# Substitutions in a nanobody directed at U44-Liphistoxin-Lsp1a_1

The target, U44-Liphistoxin-Lsp1a_1 from Liphistius: MKTLFLFLCVLLMIRQHSGAKFCTTSKDCSSQECCVQPDRAADYRQCEELGKPGDYCVLNNTPNKDGVYSGTCPCEQATICRHPCKYCFLPNCEVKENV

The starting binder, a 124-residue nanobody: QVQLQESGGGLVQAGGSLRLSCAASGRTSSTGVMGWFRQAPGKEREFVAAIIWSNGRTYDADSVKGRFAISRDNAKNTVYLQMNSLKPEDTAVYYCAAAESTKRTMREGGFDYWGQGTQVTVSS

In silico complex, binder last:
């Protein structure tokens, strides 16, 4: 009882300390976020905003079986990850045209 | 702040190879992207290659694809540019660059830190 309660308190403090909401899957995040493992060495997952126009993105970015993305969220619904493009070096989220 | 120091430039015959290094001092979690640009005399600076710290993905300009490879040494906060099958057209000053974030890295203005450059000259 005390050990479980202390463990739960530590988990809550960790979430507040990072400034980002911890998550287990993307369902734990808002509709404008996804659950991400920030880098390969991280042992935590956090909600991050979906990619906006001009943000770097990963082409064909697919989550793992738990709905967690590696390093980078997908683009928001109004945009698509595009590369190559005339004025970009890296894949980026661009507003969809003519649909 | 991050400071970048390039090395490994020089003169090489066409078809040869060079390996450029870029050491970043002031290593912090603020490094999100590192990459290489180049500028030939009378031309605009152009993108060569980049590596994303968080996921390790690399991206190359079409003009160097299959010939150049960017890599990193996580322990030394250093990136490398392996340049193979060099052509006279690859002659340029090569600049290392870094961005703190992957946000708005579409253009050169998204890179916050730049090295002083290293000359690469490819003779025929």
């Amino acid at each position: 009882m005390k050990t479980l309660f202390l463990f739960l308190c530590v988990l809550l403090m960790i979430r507040q300390h990072s400034g980002a909401k911890f998550c287990t899957t993307s369902k734990d995040c808002s509709s404008q976020e996804c659950c991400v493992q920030p880098d390969r060495a991280a042992d935590y997952r956090q909600c991050e905003e979906l990619g906006k126009p001009g943000d770097y993105c990963v082409l064909n970015n697919t989550p793992n079986k738990d709905g967690v993305y590696s390093g980078t969220c997908p683009c928001e619904q109004a945009t698509i990850c595009r590369h190559p493009c005339k004025y970009c070096f890296l894949p980026n989220c661009e507003v969809k045209e003519n649909v | 702040q991050v400071q970048l120091q390039e090395s490994g430039g020089g003169l090489v015959q066409a078809g040869g190879s060079l390996r450029l290094s870029c050491a970043a001092s002031g290593r912090t979690s603020s490094t999100g992207v590192m990459g290489w640009f180049r500028q030939a005399p009378g031309k605009e600076r152009e993108f060569v290659a980049a590596i994303i710290w968080s996921n390790g993905r690399t991206y190359d300009a079409d003009s160097v694809k299959g010939r150049f490879a960017i890599s990193r040494d996580n322990a030394k906060n250093t990136v490398y540019l392996q340049m193979n099958s060099l052509k006279p057209e690859d002659t340029a000053v090569y600049y290392c660059a870094a961005a703190e974030s992957t946000k708005r890295t579409m253009r050169e203005g998204g890179f916050d830190y730049w090295g002083q450059g290293t000359q690469v000259t490819v003779s025929s």

At the starting site, binder residues Ile52, Tyr59 and Thr102 gather around target Tyr56. Framework Phe37 and Phe47 rest against target Phe89, and Tyr59 also reaches target Leu90 and Pro91. Numbering is sequential along each chain and follows no antibody scheme.

All structures and binding effects described here are computed predictions, not measurements. Each round makes substitutions in the parent, the best binder so far.

## 1. A50L and R104Y

Ala50 in CDR2 grazes target Leu90, and Arg104 in CDR3 grazes target Gly54 and Asp55. With A50L and R104Y, predicted affinity falls far below the parent's. The variant has no reliable pose, so neither substitution can be singled out.

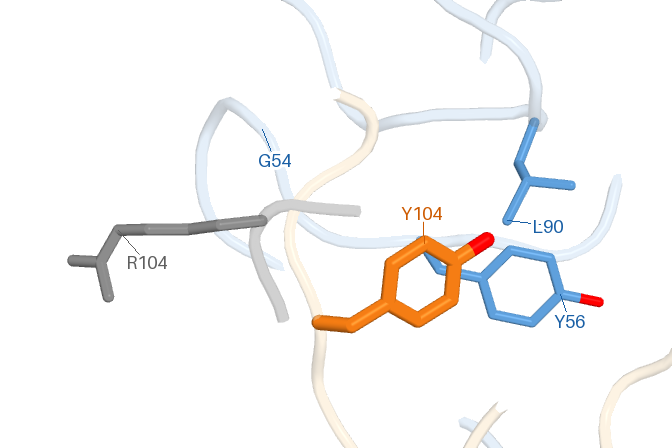
R104Y on the parent's pose near target Gly54, Tyr56 and Leu90, with the old side chain gray, the new one orange and target residues blue. In every panel, a dashed line is a polar contact in that particular model; the text goes by what most predictions agree on, which may be fewer bonds.

## 2. N55E, R57W and T105W

In CDR2, Asn55 lightly touches target Arg40, Tyr56, Val58 and Thr72, while Arg57 lies against target Val58. Thr105 in CDR3 brushes target Gly54. The expected effect of these substitutions on affinity is strongly detrimental. Placement becomes uncertain; two tryptophans may be too bulky, but no contacts establish this.

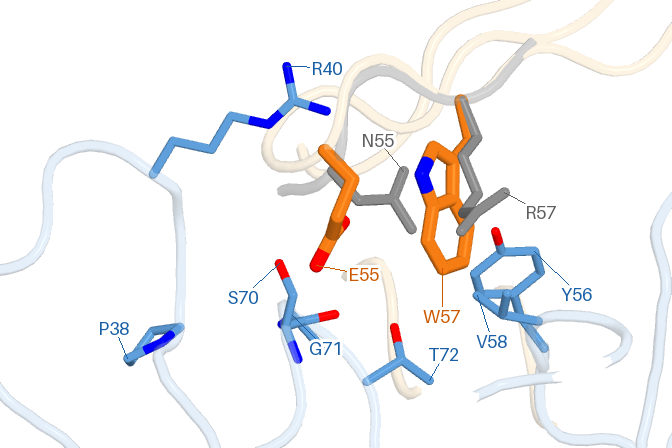
N55E and R57W on the parent's pose, near target Arg40, Tyr56 and Val58.

## 3. T102A

Thr102 in CDR3 packs against target Tyr56 and shares a backbone hydrogen bond with it. T102A is predicted to strengthen binding, and the variant becomes the parent. Ala102 only skims Tyr56, but binder Lys103 takes up the backbone bond and Met106 gains packing against target Phe89. Removing the branched side chain may let CDR3 settle more comfortably.

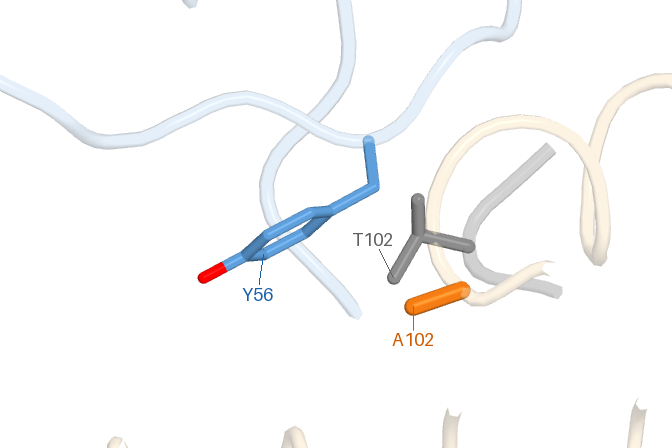
T102A beside target Tyr56.

## 4. S30R, T31I and G32L

CDR1 residues Ser30, Thr31 and Gly32 have no lasting target contacts. The triple variant probably binds more strongly, according to the prediction, and is carried forward.

In a shifted pose, Arg30 lies against target Asp39 and hydrogen-bonds to target Tyr44. Ile31 bonds through its backbone to target Arg40, and Leu32 packs against target Tyr56 and Gly71. Binder Thr28 and Ser29 also bond to Arg40, and Ser29 to Asp39. Recruiting CDR1 apparently outweighs the loss of CDR2 contacts with target Tyr56 and Val58, although the three substitutions share the credit.

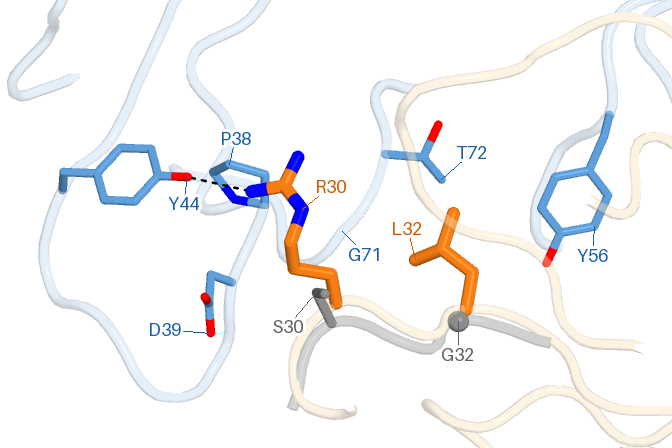
S30R and G32L near target Asp39, Tyr44, Tyr56 and Gly71, with the earlier binder laid onto the new pose.

## 5. L32K

Leu32 sits against target Tyr56 and Gly71. The L32K variant shows much poorer predicted binding. Lys32 finds no stable partner, the pose moves, and binder Thr28 and Ser29 lose their bonds to target Asp39 and Arg40. Binder Arg72 also approaches the like-charged Arg40. A charged amine is probably a poor replacement for leucine's nonpolar surface.

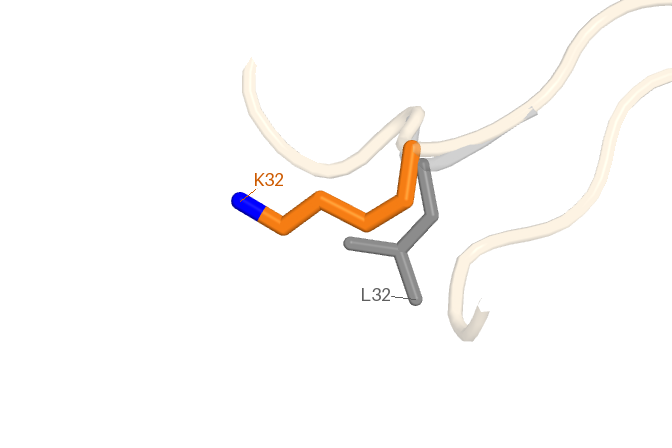
L32K, with the parent laid onto the new pose and no target residue in view.

## 6. T28D, S29D and I31V

Thr28, Ser29 and Ile31 all make backbone hydrogen bonds to target Arg40, and Ser29 also contacts target Asp39 and Ala41. The substituted binder is predicted to bind far less avidly than the parent. No dependable pose emerges. Two new carboxylates near target Asp39 could be repelled, though this is untested in isolation.

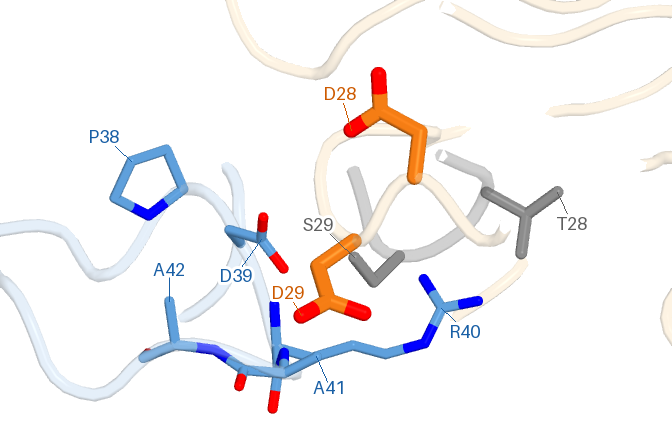
S29D and T28D on the parent's pose, near target Asp39, Arg40 and Ala41.

## 7. W53H

Trp53 in CDR2 packs against target Arg40. With W53H, computed affinity is sharply lowered. His53 holds no contact, the binder shifts, and Thr28 and Ser29 release target Asp39 and Arg40. In this parent, the broad indole ring may help hold Arg40 against CDR1.

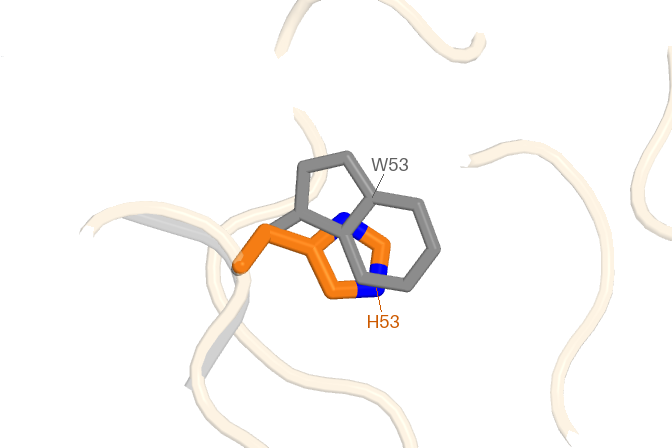
W53H, with the parent laid onto the new pose and no target residue in view.

## 8. S29Y, R57M and S101Q

Ser29 contacts target Asp39, Arg40 and Ala41, Arg57 brushes target Leu59, and Ser101 in CDR3 has no regular partner. The predicted effect on affinity is heavily detrimental. Tyr29 merely grazes target Asp39 and Tyr44, Met57 loses contact, and Gln101 skims target Glu48. Binder Thr28 and Ile31 lose their bonds to Arg40, and Arg30 leaves Asp39. Tyrosine may be too large for this close backbone approach, but the other substitutions could contribute.

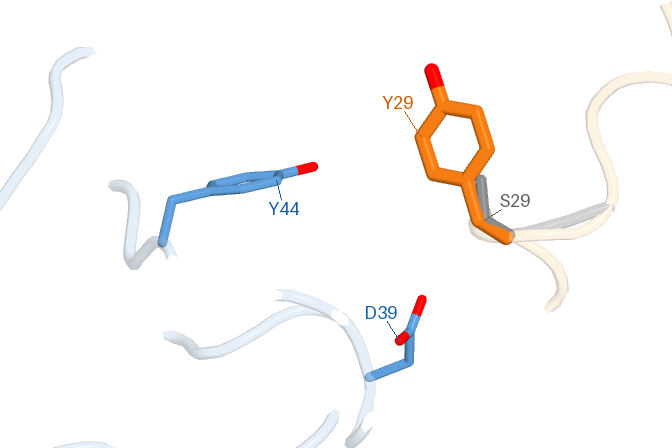
S29Y near target Asp39 and Tyr44, with the parent laid onto the new pose.

## 9. T28D and A50M

Thr28 bonds through its backbone to target Arg40, and Ala50 just reaches target Leu90. Together, T28D and A50M are predicted to weaken binding greatly. The pose is uncertain. Both Asp28 and a larger residue 50 have appeared in earlier unfavorable combinations, so either could be responsible.

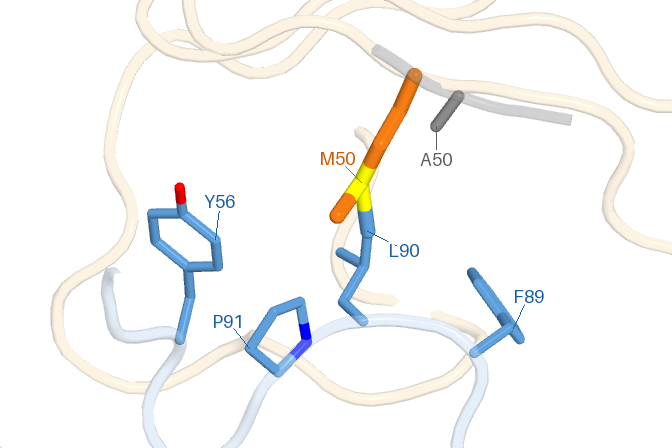
A50M near target Tyr56, Phe89, Leu90 and Pro91.

## 10. L32N and A50L

Leu32 contacts target Tyr56 and Gly71, while Ala50 has little purchase on target Leu90. Modelling suggests that this variant binds much less strongly. Leu50 does pack against Leu90, and binder Asn55 and Tyr59 regain hydrogen bonds to Tyr56 in a shifted pose. However, Asn32 is disengaged, and binder Thr28 and Ser29 lose their bonds to target Asp39 and Arg40. The CDR2 gains apparently cannot compensate.

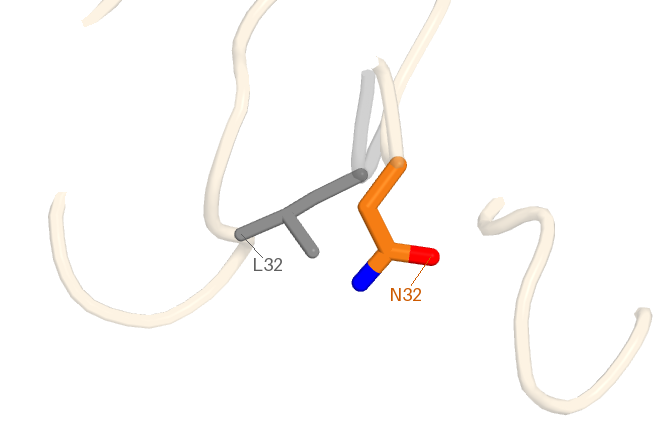
L32N, with the parent laid onto the new pose and no target residue in view.

## 11. S29G

Ser29 hydrogen-bonds to target Asp39, packs against target Ala41 and binds target Arg40 through its backbone. The S29G variant shows essentially unchanged predicted binding, and the parent is kept. Gly29 retains only the backbone-to-backbone bond with Arg40, suggesting that the main chain matters more here than the serine hydroxyl.

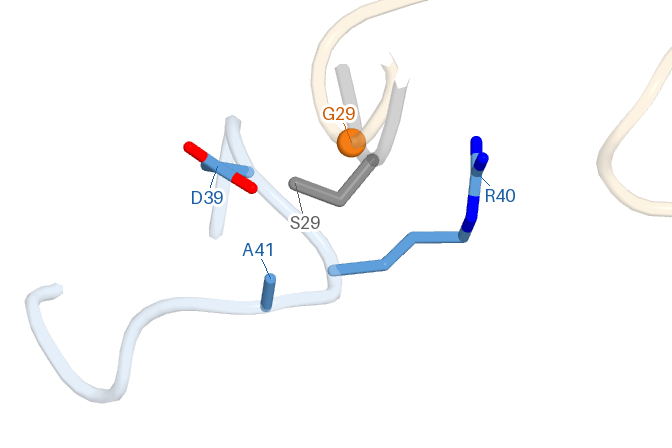
S29G beside target Asp39, Arg40 and Ala41.

## 12. S29L, R30Y and F111Y

Ser29 and Arg30 together engage target Asp39, Arg40, Ala41 and Tyr44, while Phe111 in CDR3 grazes target Leu90. The substituted binder is expected to bind much less avidly than the parent. It cannot be placed with confidence. Crowding at position 29 would fit the earlier variants, but the lost arginine or added hydroxyl may also matter.

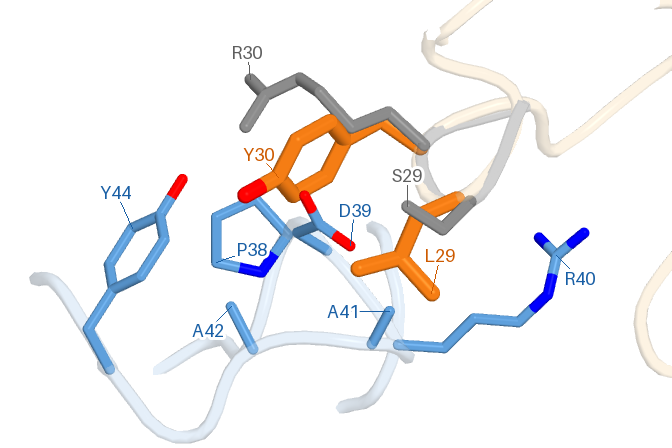
S29L and R30Y on the parent's pose, near target Asp39, Arg40 and Tyr44.

## 13. T28F and S101E

Thr28 makes a backbone bond to target Arg40, and Ser101 has no persistent contact. With both replaced, predicted affinity drops steeply. Phe28 keeps the bond and Glu101 remains unengaged, while binder Val33 stops packing against target Tyr56. These modest changes do not explain so large a drop.

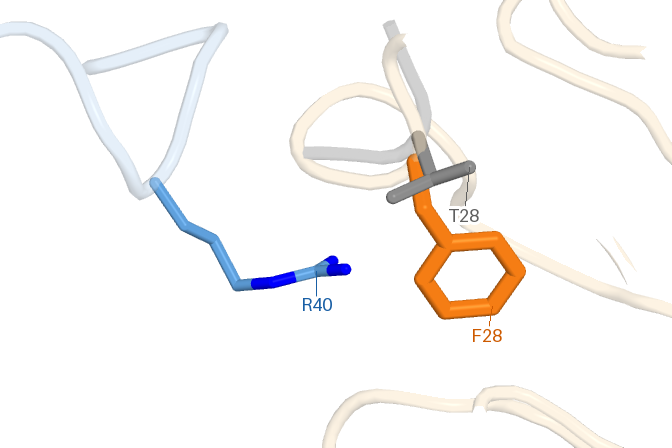
T28F beside target Arg40.

## 14. L32V

Leu32 packs against target Tyr56 and Gly71. The computed effect of L32V on affinity is severely detrimental. Val32 makes no sustained contact, and neighboring Val33 also loses Tyr56. Nonpolar character alone seems insufficient: the position probably needs leucine's reach and shape.

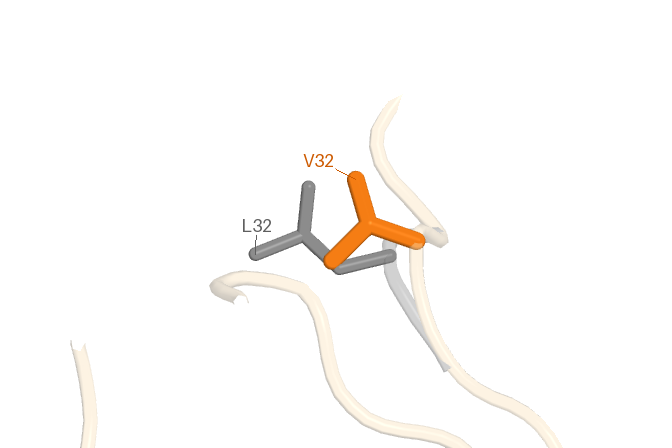
L32V, with the parent laid onto the new pose and no target residue in view.

## 15. W53H and A99L

Trp53 lies against target Arg40, and Ala99 in CDR3 makes no steady contact. The pair is predicted to strengthen binding, and this variant becomes the parent. Leu99 packs against target Tyr56, while His53 both packs against Arg40 and hydrogen-bonds to it.

Because W53H alone was strongly unfavorable in the same parent, A99L accounts for the reversal. Its added packing may steady the pose enough for histidine to engage. A99L is not tested with tryptophan, so histidine's own value remains unknown.

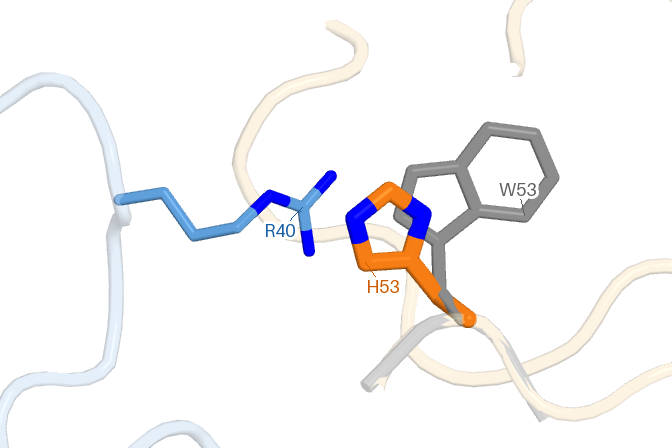
W53H beside target Arg40.

## 16. N55G

Asn55 now only brushes target Val58 and Leu59. The N55G variant is predicted to bind about as strongly as the parent, which is retained. Gly55 has no regular contact, suggesting that the asparagine contributes little in this pose.

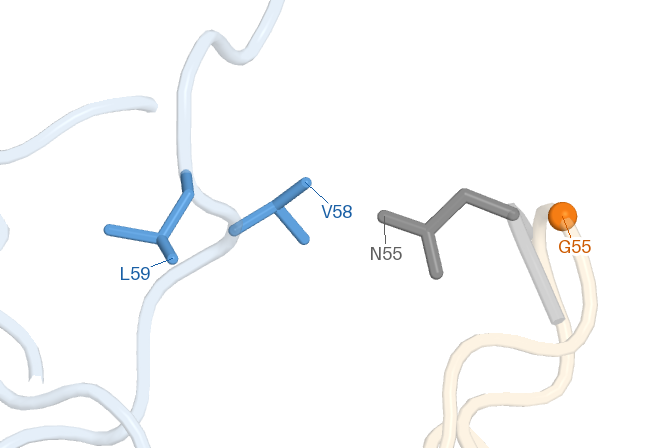
N55G near target Val58 and Leu59.

## 17. L32N, N55Y and L99V

Leu32 and Leu99 both pack against target Tyr56, while Asn55 skims target Val58 and Leu59. This variant shows far poorer predicted binding. In a shifted pose, Tyr55 hydrogen-bonds to target Gln37 and Arg40 and packs against target Asp39, Arg40, Ser70 and Gly71. Binder Ser54 also engages Asp39 and Arg40, which Thr28 and Ser29 release. Neither Asn32 nor Val99 holds a contact, and the new CDR2 interactions apparently fail to replace the leucine packing and CDR1 bonds.

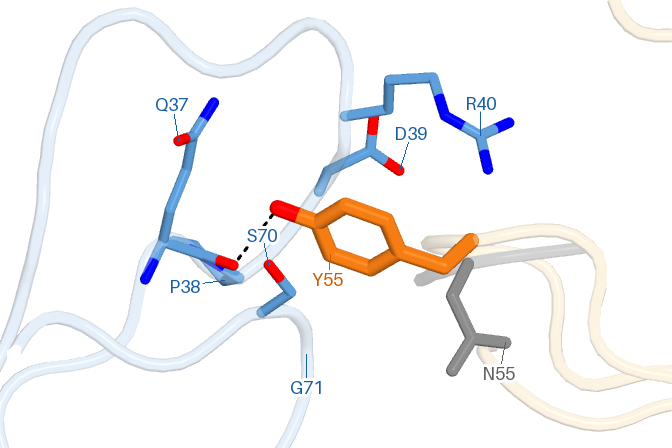
N55Y near target Gln37, Asp39, Arg40, Ser70 and Gly71, with the parent laid onto the new pose.

## 18. R104Y and F111S

Arg104 lightly touches target Gly54 and Tyr56, and Phe111 now packs against target Phe89 and Leu90. The substituted binder is predicted to bind far less avidly than the parent. Tyr104 is unengaged, and Ser111 keeps only Phe89. As the pose shifts, binder Val33 and Ala50 gain contact with Phe89, but Leu32, Val33 and Ile52 all leave Tyr56. Losing the phenyl ring may unsettle this nonpolar cluster, although R104Y could also contribute.

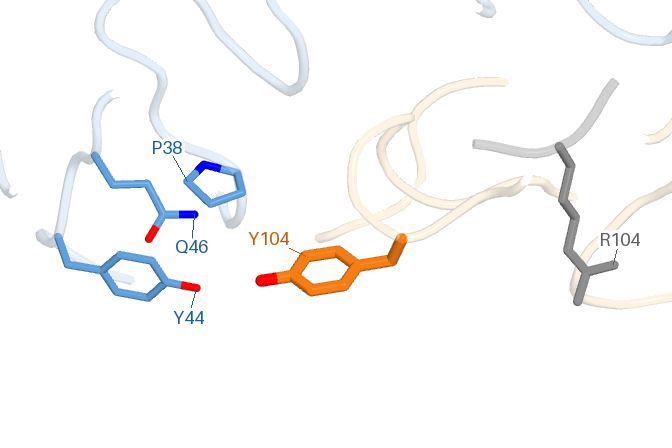
R104Y near target Pro38, Tyr44 and Gln46, with the parent laid onto the new pose.

## The final design and what the target favors

The best design, from round 15, carries S30R, T31I, G32L, W53H, A99L and T102A. It is predicted to bind far better than the starting nanobody, with a confidently modelled interface.

Final sequence: QVQLQESGGGLVQAGGSLRLSCAASGRTSRILVMGWFRQAPGKEREFVAAIIHSNGRTYDADSVKGRFAISRDNAKNTVYLQMNSLKPEDTAVYYCAALESAKRTMREGGFDYWGQGTQVTVSS

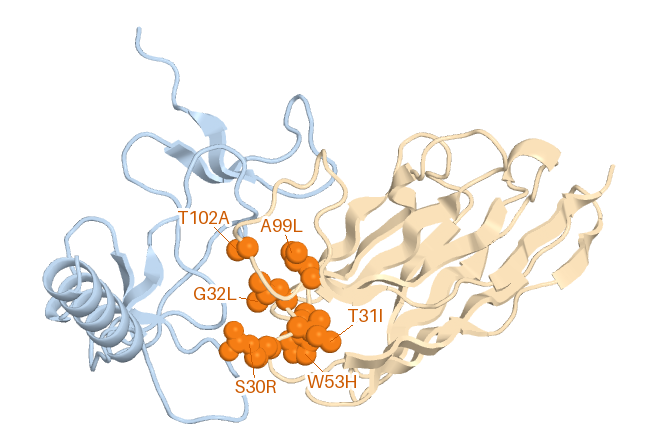
The final complex, with the target pale blue, the binder pale orange and side chains that differ from the start as orange spheres.

The predictions favor nonpolar packing around target Tyr56, supplied by binder Leu32, Val33, Ile52, Leu99 and Ala102. Leucine suits positions 32 and 99, and alanine is preferred to threonine at 102. Target Phe89 and Leu90 form a second greasy patch, covered by binder Phe37, Phe47, Tyr59, Met106 and Phe111.

Target Asp39 and Arg40 favor polar partners. Binder residues 28, 29 and 31 bond to Arg40 through their backbones, with small serine or glycine suiting position 29. Arg27 forms a salt bridge with Asp39, and Arg30 lies against it while bonding to target Tyr44. His53 engages Arg40, but is favored only alongside Leu99. Elsewhere, binder Lys103 pairs with target Asp55, whereas binder Asn55 appears dispensable.

The predictions argue most clearly against a shorter or charged side chain at binder position 32. Acidic residues at 28, bulk at 29 or 50, tyrosine at 104 and replacement of Phe111 also warrant caution, though each was tested only in combination. New contacts are not favored when they come at the cost of the Tyr56 packing and the CDR1 bonds to Arg40.